The starting design was a 115-residue nanobody directed at NirD, the small subunit of a Domibacillus nitrite reductase. It sat against strands from both ends of the target chain and the loops adjoining them, using all three CDRs and several framework residues. The structures and binding outcomes described here were all computed, and none was measured.

Target sequence (possibly a single domain of the protein): MNESVCIGQVNDFPLQLGKKVEAGGHMLAVFKLSDGTFRAVANSCPAKQGPLSAGMVSGHHLFCPLHDEKINLDTGSVEAPDTGQVKTFEVLVNEEHVFVVI

Starting nanobody: QVQLQESGGGLVQAGGSLRLSCAASGSVSRNALHTWYRQAPGKQREWVATMVSERELMYASSVEGRFTLSRDNAKNTVYLQMNSLKPEDTAVYYCNLLQRRGNYWGQGTQVTVSS

Residues are numbered sequentially along each chain, without an antibody numbering scheme. The nanobody's Leu33, Val52, Met58 and Leu98 covered a largely hydrophobic patch around target Leu92 and Phe99. Its Asn31 backbone hydrogen-bonded to target Ser4, Thr35 hydrogen-bonded to target Asn94, and Arg100 lay against target Glu90. Framework residues Tyr37, Arg45, Trp47 and Trp105 met the target stretch from Glu95 to His97. At each step, a script made substitutions in the parent sequence, the best design up to that point, and the variant was compared with that parent.

Step 1 put tyrosine in place of Leu33 in CDR1, and the variant was predicted to bind far more weakly. The leucine had rested against target Leu92 and Phe99, whereas the tyrosine variant could not be placed reliably. A rigid ring with a polar tip probably fitted poorly among these hydrophobic side chains. The parent was kept.

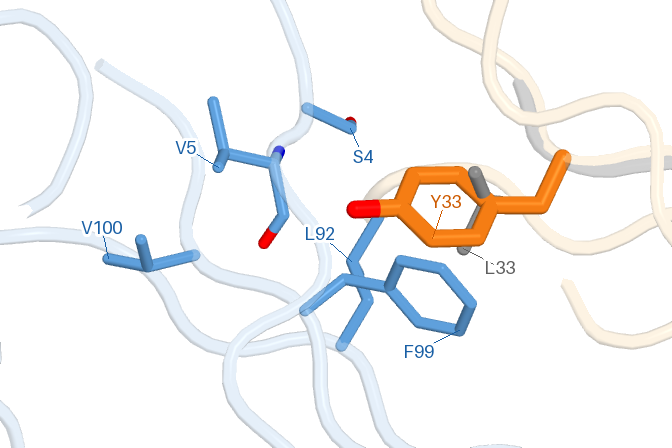
Tyrosine (orange) in place of Leu33 (gray), overlaid on the parent's pose near target Ser4, Leu92 and Phe99 (blue). These views use one predicted model apiece and draw its polar contacts as dashes; a bond that most other predictions lack is treated as absent in the text.

With tyrosine in place of Thr35 in CDR1 and isoleucine in place of Gln99 in CDR3, the modelled interface deteriorated sharply in step 2. Thr35 had hydrogen-bonded to target Asn94, while Gln99 only grazed target Leu92. The variant had no dependable binding position and was dropped. Tyrosine's hydroxyl reaches much farther out than threonine's and may have overshot its partner, though either substitution could have been responsible.

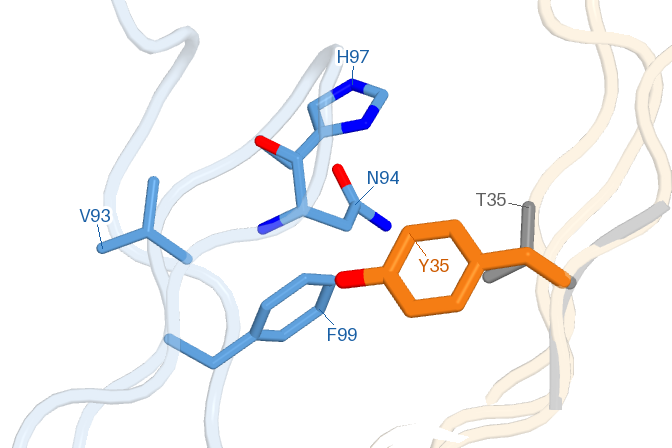
Tyrosine in place of Thr35, overlaid on the parent's pose near target Val93, Asn94, His97 and Phe99.

Step 3 combined phenylalanine in place of Arg30 in CDR1 with alanine in place of Gln99. By the model, this variant was much less likely to bind, and it was discarded. Arg30 had no lasting contact with the target and Gln99 had only its glancing one, so the contacts did not explain why the docking became uncertain.

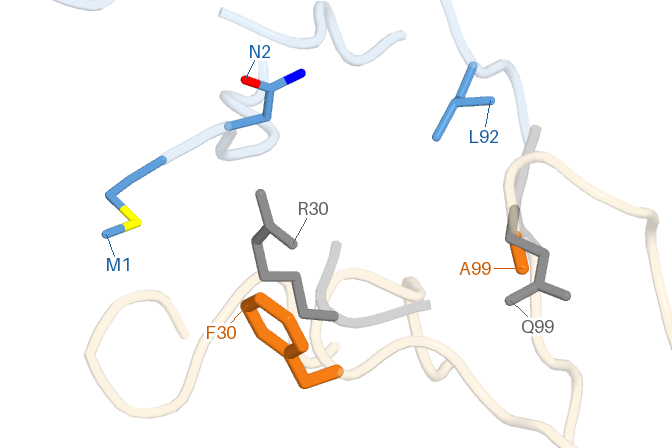
Phenylalanine in place of Arg30 and alanine in place of Gln99, overlaid on the parent's pose near target Met1, Asn2 and Leu92.

Glycine in place of Thr35 and phenylalanine in place of Leu98 in CDR3, tried in step 4, were together expected to hurt binding badly. Leu98 had lain along target Leu92, Val93 and Asn94, the last being Thr35's hydrogen-bond partner. Glycine cannot make that side-chain bond, and phenylalanine changes the shape of the neighbouring surface. The model found no trustworthy arrangement for the pair, and the parent stayed.

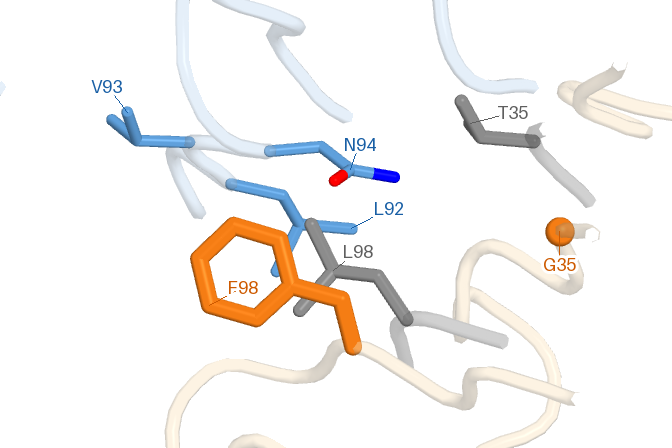
Glycine in place of Thr35 and phenylalanine in place of Leu98, with target Leu92, Val93 and Asn94.

In step 5, threonine in place of Val52 in CDR2 and glutamine in place of Leu98 were predicted to diminish binding greatly. Val52 had touched target Ser4 and Phe99, and Leu98 the stretch beginning at target Leu92. Both substitutions brought polar groups to hydrophobic contacts, where shedding water is costly, which may explain why the variant lacked a well-defined pose. Neither was kept.

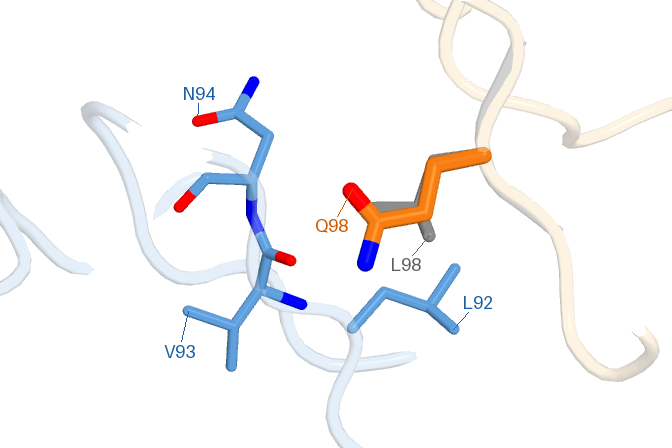
Glutamine in place of Leu98, overlaid on the parent's pose beside target Leu92, Val93 and Asn94.

Step 6 placed glutamine at Asn31 and valine at Thr35, both in CDR1, and predicted binding was again far weaker. Asn31 had bonded to target Ser4 through its backbone, which glutamine could in principle also do. Valine has threonine's shape but no hydroxyl to offer target Asn94. That loss or the longer side chain at 31 may have left the complex unresolved, and the variant was set aside.

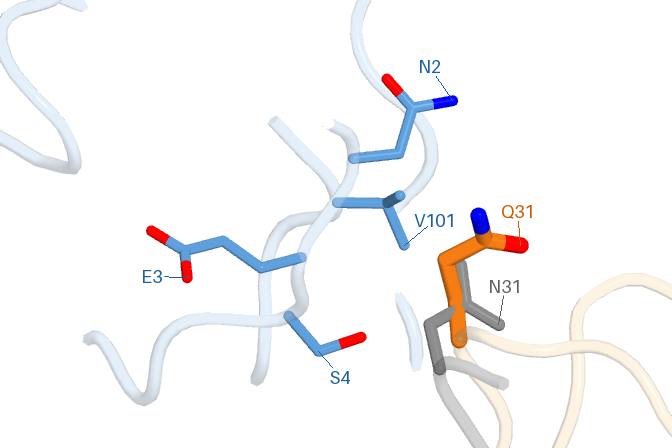
Glutamine in place of Asn31, with target Asn2, Glu3, Ser4 and Val101.

Valine in place of Met58 in CDR2, alone in step 7, made the modelled interface much worse. Methionine had reached target Cys6, His97 and Phe99, and with valine the nanobody had no reliable placement. Valine is hydrophobic too, but it is shorter and branches next to the backbone, so it probably could not fill the same space. Met58 stayed.

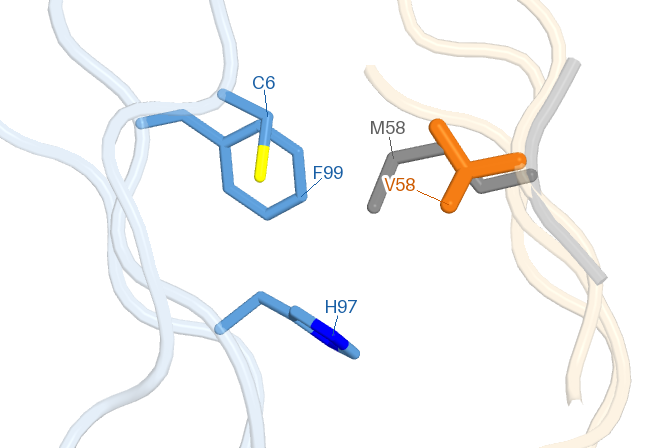
Valine in place of Met58, with target Cys6, His97 and Phe99.

Step 8 introduced asparagine in place of Ser53 in CDR2 and glutamine in place of Arg101 in CDR3, and the variant was predicted to bind more tightly. Ser53 had made no persistent contact, but Asn53 lay against target Glu3 and hydrogen-bonded to the backbone of target Ser4. Nearby, the nanobody's Val52 gained target Val5 and Arg55 formed a salt bridge with target Glu3, while Met58 lost target Phe99. Position 101 did not engage the target in either form. The longer polar side chain at 53 plausibly drew CDR2 onto the target's first strand, although it was not tested alone. This variant became the parent sequence.

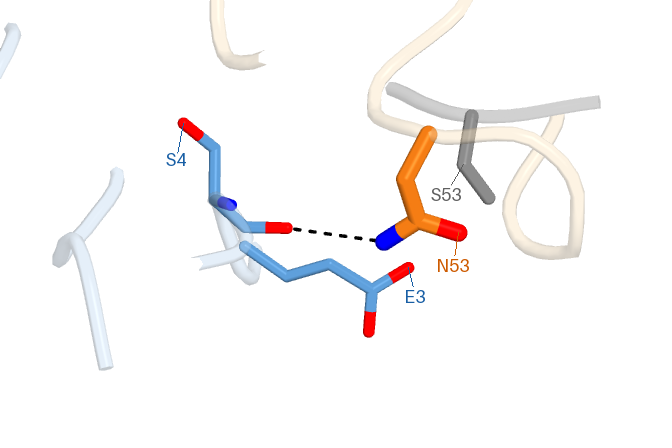
Asparagine in place of Ser53, with target Glu3 and Ser4.

Phenylalanine in place of Leu33 and leucine in place of Val52 made binding far less likely, by the model, in step 9. Both original residues had touched target Phe99, with Leu33 also on target Leu92 and Val52 on target Ser4 and Val5. Enlarging both may have overcrowded that patch, as the variant could not be docked with any certainty. The parent was retained.

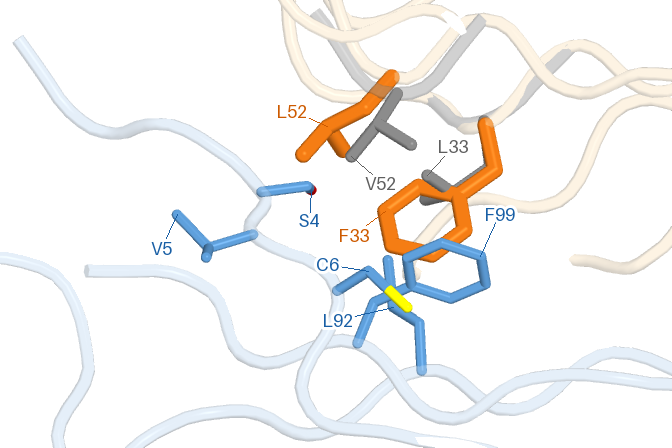
Phenylalanine in place of Leu33 and leucine in place of Val52, overlaid on the parent's pose near target Ser4, Val5, Leu92 and Phe99.

Step 10 paired leucine in place of Arg30 with tryptophan in place of Leu98, and the modelled interface deteriorated severely. In this parent, Arg30 rested on target Met1, and Leu98 still followed target Leu92 to Asn94. No credible pose emerged. Tryptophan's double ring may have been awkward there, but its effect could not be separated from the loss of the arginine. Both were dropped.

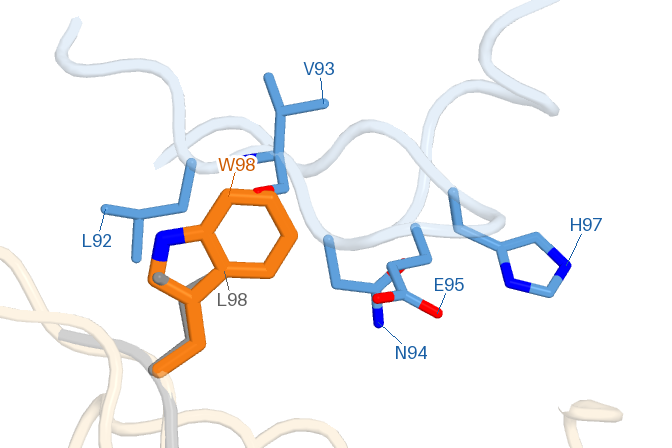
Tryptophan in place of Leu98, overlaid on the parent's pose near target Leu92, Val93, Asn94 and Glu95.

For step 11, leucine in place of Val52 came with lysine in place of Arg55, both in CDR2, and the pair was expected to hurt binding. Leu52 kept target Val5 and Phe99 but lost Ser4. Lys55, despite its positive charge, did not keep the salt bridge to target Glu3. The nanobody's Asn53 also lost its hold on the strand, and Thr50 lost a contact with target Phe99, which Met58 regained. CDR2 appeared to have shifted, and the parent stood. Because Leu52 still allowed a pose here, Phe33 seemed the likelier source of trouble in step 9.

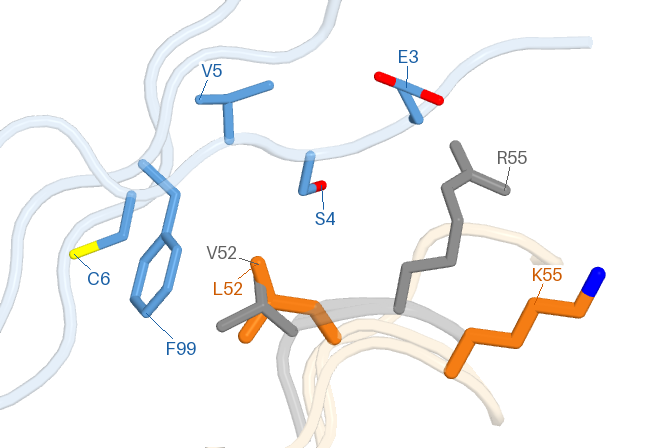
Leucine in place of Val52 and lysine in place of Arg55, with target Glu3, Ser4, Val5 and Phe99.

Serine in place of Asn31, the only substitution in step 12, was predicted to boost binding. Serine preserved the backbone hydrogen bond to target Ser4 and a contact that Asn31 had by then made with target Val101, and it added one with target Glu3. The nanobody's Met58 also returned to target Phe99. The smaller side chain probably let CDR1 settle closer to the strand. Ser31 was carried forward.

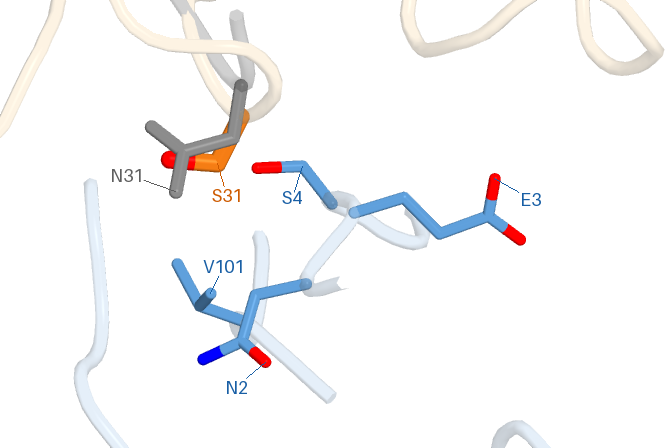
Serine in place of Asn31, with target Asn2, Glu3, Ser4 and Val101.

In step 13, leucine went in place of both Ser29 in CDR1 and Met58, and the modelled interface improved. Position 29 had no regular target contact before or after. Leu58 held target Cys6 and His97 but gave up Phe99. The contacts did not explain the gain or show which substitution produced it. Leucine did seem to offer the reach at 58 that valine had lacked. Both leucines entered the parent sequence.

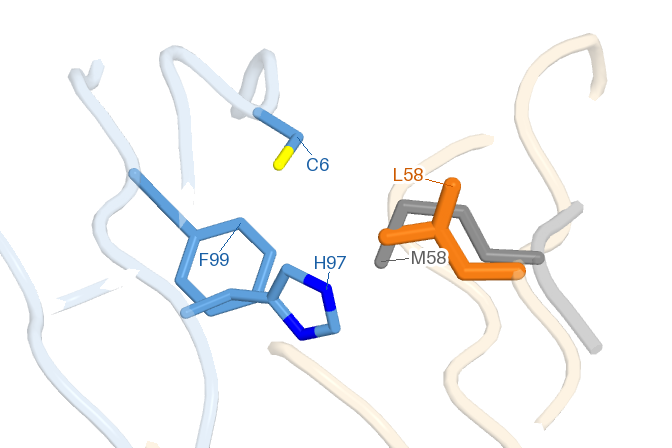
Leucine in place of Met58, with target Cys6, His97 and Phe99.

Step 14 tried proline in place of Thr50 in CDR2 with threonine in place of Leu98, giving a variant predicted to bind much more weakly. Thr50 had touched target Phe99, and Leu98 had covered target Leu92 to Asn94. Proline removes a backbone hydrogen-bond donor and can distort a strand, while threonine offers less hydrophobic surface than leucine. Either could account for the lack of a settled pose, and neither was adopted.

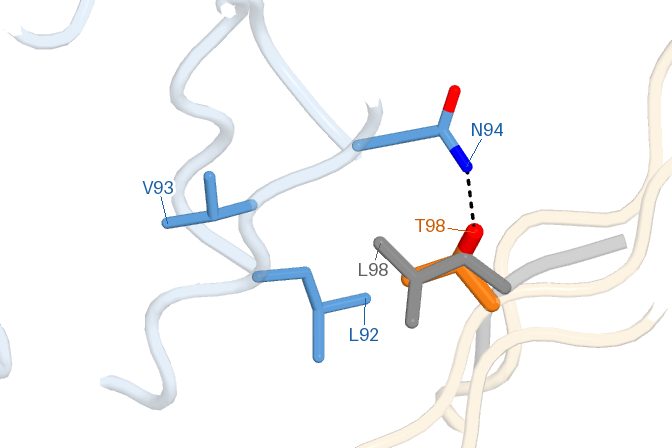
Threonine in place of Leu98, with target Leu92, Val93 and Asn94.

Tyrosine in place of Asn53 and phenylalanine in place of Glu56, both in CDR2, were predicted to diminish binding drastically in step 15. Asn53 had hydrogen-bonded to the backbone of target Ser4, and in this parent Glu56 lay against target Cys6 and bonded to its backbone. The variant's position was left unresolved. Bulky rings were probably poor replacements for polar groups matched to exposed backbone, and the parent was unchanged.

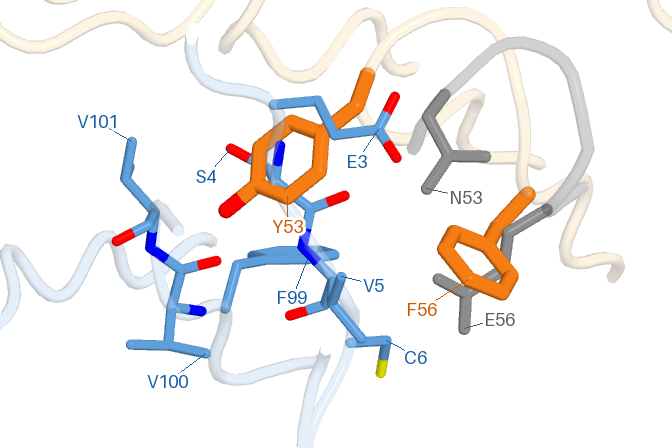
Tyrosine in place of Asn53 and phenylalanine in place of Glu56, overlaid on the parent's pose near target Glu3, Ser4, Val5 and Cys6.

Step 16 brought together tyrosine in place of Leu33 and phenylalanine in place of Leu98, and the model judged binding much less likely. The two leucines had shared target Leu92, with Leu33 now touching target Ser4 as well as Phe99. The variant yielded no convincing complex and was discarded. Tyr33 alone had had that effect in step 1, so this said little about Phe98.

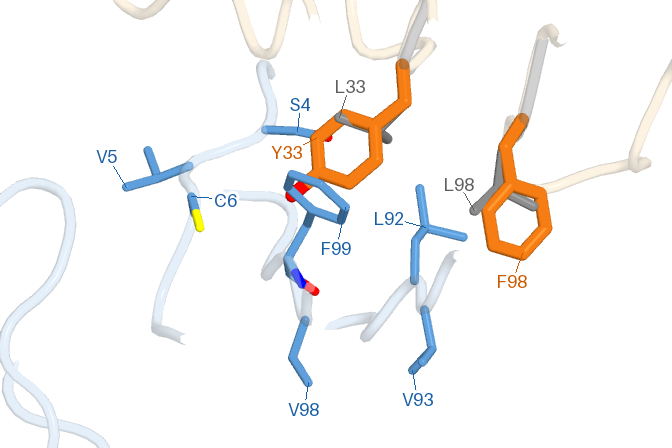
Tyrosine in place of Leu33 and phenylalanine in place of Leu98, overlaid on the parent's pose near target Ser4, Leu92, Val93 and Phe99.

Arginine in place of Ser31, in step 17, was predicted to weaken binding. It kept the serine's contacts, reached target Asn2 and formed a salt bridge with target Glu90, while the nanobody's Leu33 lost target Ser4. An exposed salt bridge often yields little once desolvation and lost flexibility are paid for, and the long side chain may have disturbed the seating of CDR1. Ser31 remained.

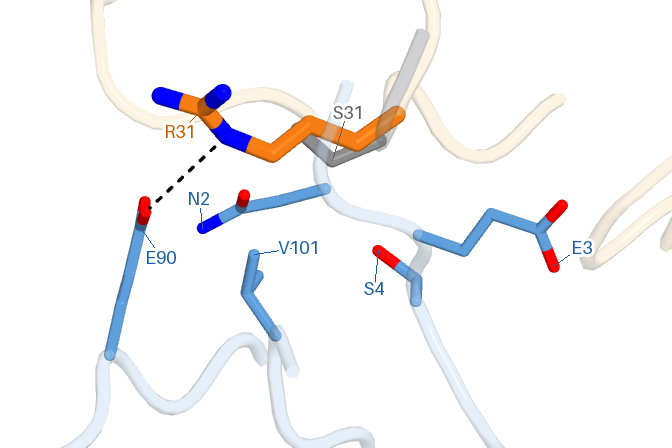
Arginine in place of Ser31, with target Asn2, Glu3, Ser4, Glu90 and Val101.

With isoleucine in place of Asn53 and threonine in place of Arg100 in CDR3, the modelled interface deteriorated in step 18. Thr100 touched target Glu90 as the arginine had, but Ile53 lost both target Glu3 and the backbone bond to Ser4. The nanobody's Arg55 took up those contacts, and Thr50 exchanged target Phe99 for a hydrogen bond to Asn94. Leu33 also lost target Ser4, and Val52 lost target Val5. This rearrangement suggested that the amide at 53 had helped align CDR2, though removing a positive charge near target Glu90 may also have mattered. The parent was kept.

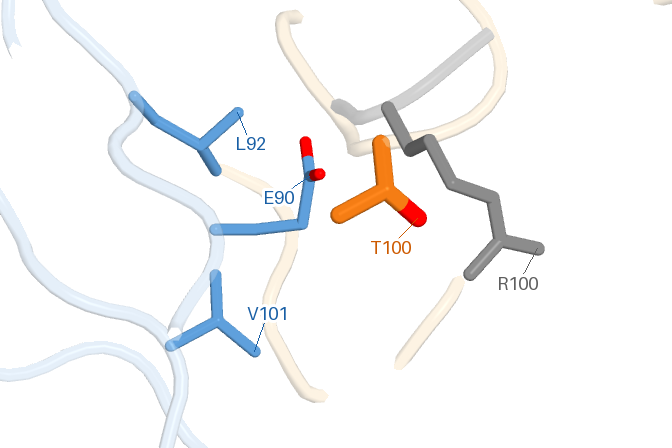
Threonine in place of Arg100, with target Glu90, Leu92 and Val101.

In step 19, isoleucine in place of Leu33 and tyrosine in place of Leu98 were expected to hurt binding. Ile33 touched the same target residues as leucine. Tyr98 kept target Leu92 and Val93 and hydrogen-bonded to the Val93 backbone, but lost Asn94. The nanobody's Ser31 gained a backbone-to-backbone bond with target Asn2, and Tyr37 moved from target Glu95 to Glu96. A ring could therefore be accommodated at 98, but the new bonds apparently did not make up for the altered fit. The pair was not taken forward.

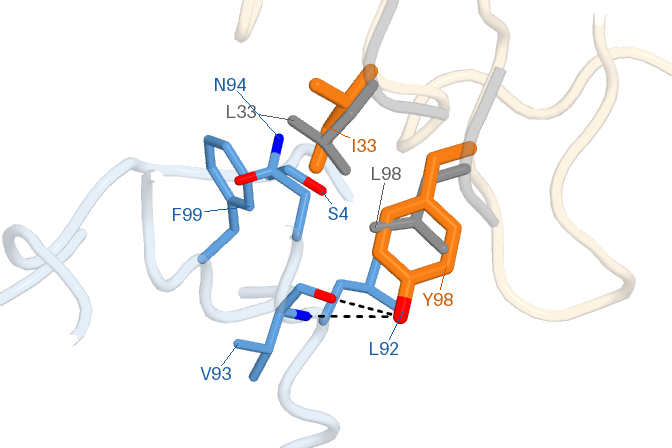
Isoleucine in place of Leu33 and tyrosine in place of Leu98, with target Ser4, Leu92, Val93, Asn94 and Phe99.

The best design overall was the parent sequence from step 13, carrying Leu29, Ser31, Asn53, Leu58 and Gln101. It was predicted to bind far more tightly than the starting nanobody, and its interface was modelled with confidence.

Final nanobody: QVQLQESGGGLVQAGGSLRLSCAASGSVLRSALHTWYRQAPGKQREWVATMVNERELLYASSVEGRFTLSRDNAKNTVYLQMNSLKPEDTAVYYCNLLQRQGNYWGQGTQVTVSS

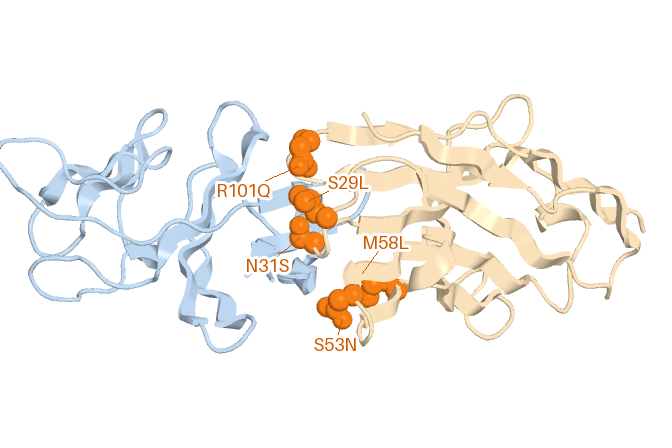
The final complex, with the target in pale blue, the nanobody in pale orange and the side chains that differ from the start as orange spheres.

The predictions favored compact, mostly aliphatic side chains over the target's hydrophobic patch: Leu33 and Leu98 around target Leu92, Val52 and Thr50 at target Phe99, and Leu58 against target Cys6 and His97. Along the target's first strand they favored a small serine at 31, Asn53 and Glu56 bonding to exposed backbone, and Arg55 paired with target Glu3. On the other side, the best design retained Thr35 bonded to target Asn94, Tyr37 and Arg45 at target Glu95, Trp47 against target Glu96 and His97, and Arg100 beside target Glu90, although the framework residues were never varied.

The clearest things to avoid, each tested alone, were tyrosine at 33, valine at 58 and arginine at 31. Every variant that replaced Thr35, Val52, Asn53 or Leu98 was also predicted to bind more weakly, though always with a second substitution present. Overall, the model favored close fit and short polar links to the target's backbone over added bulk, even when a larger side chain made a new salt bridge or hydrogen bond.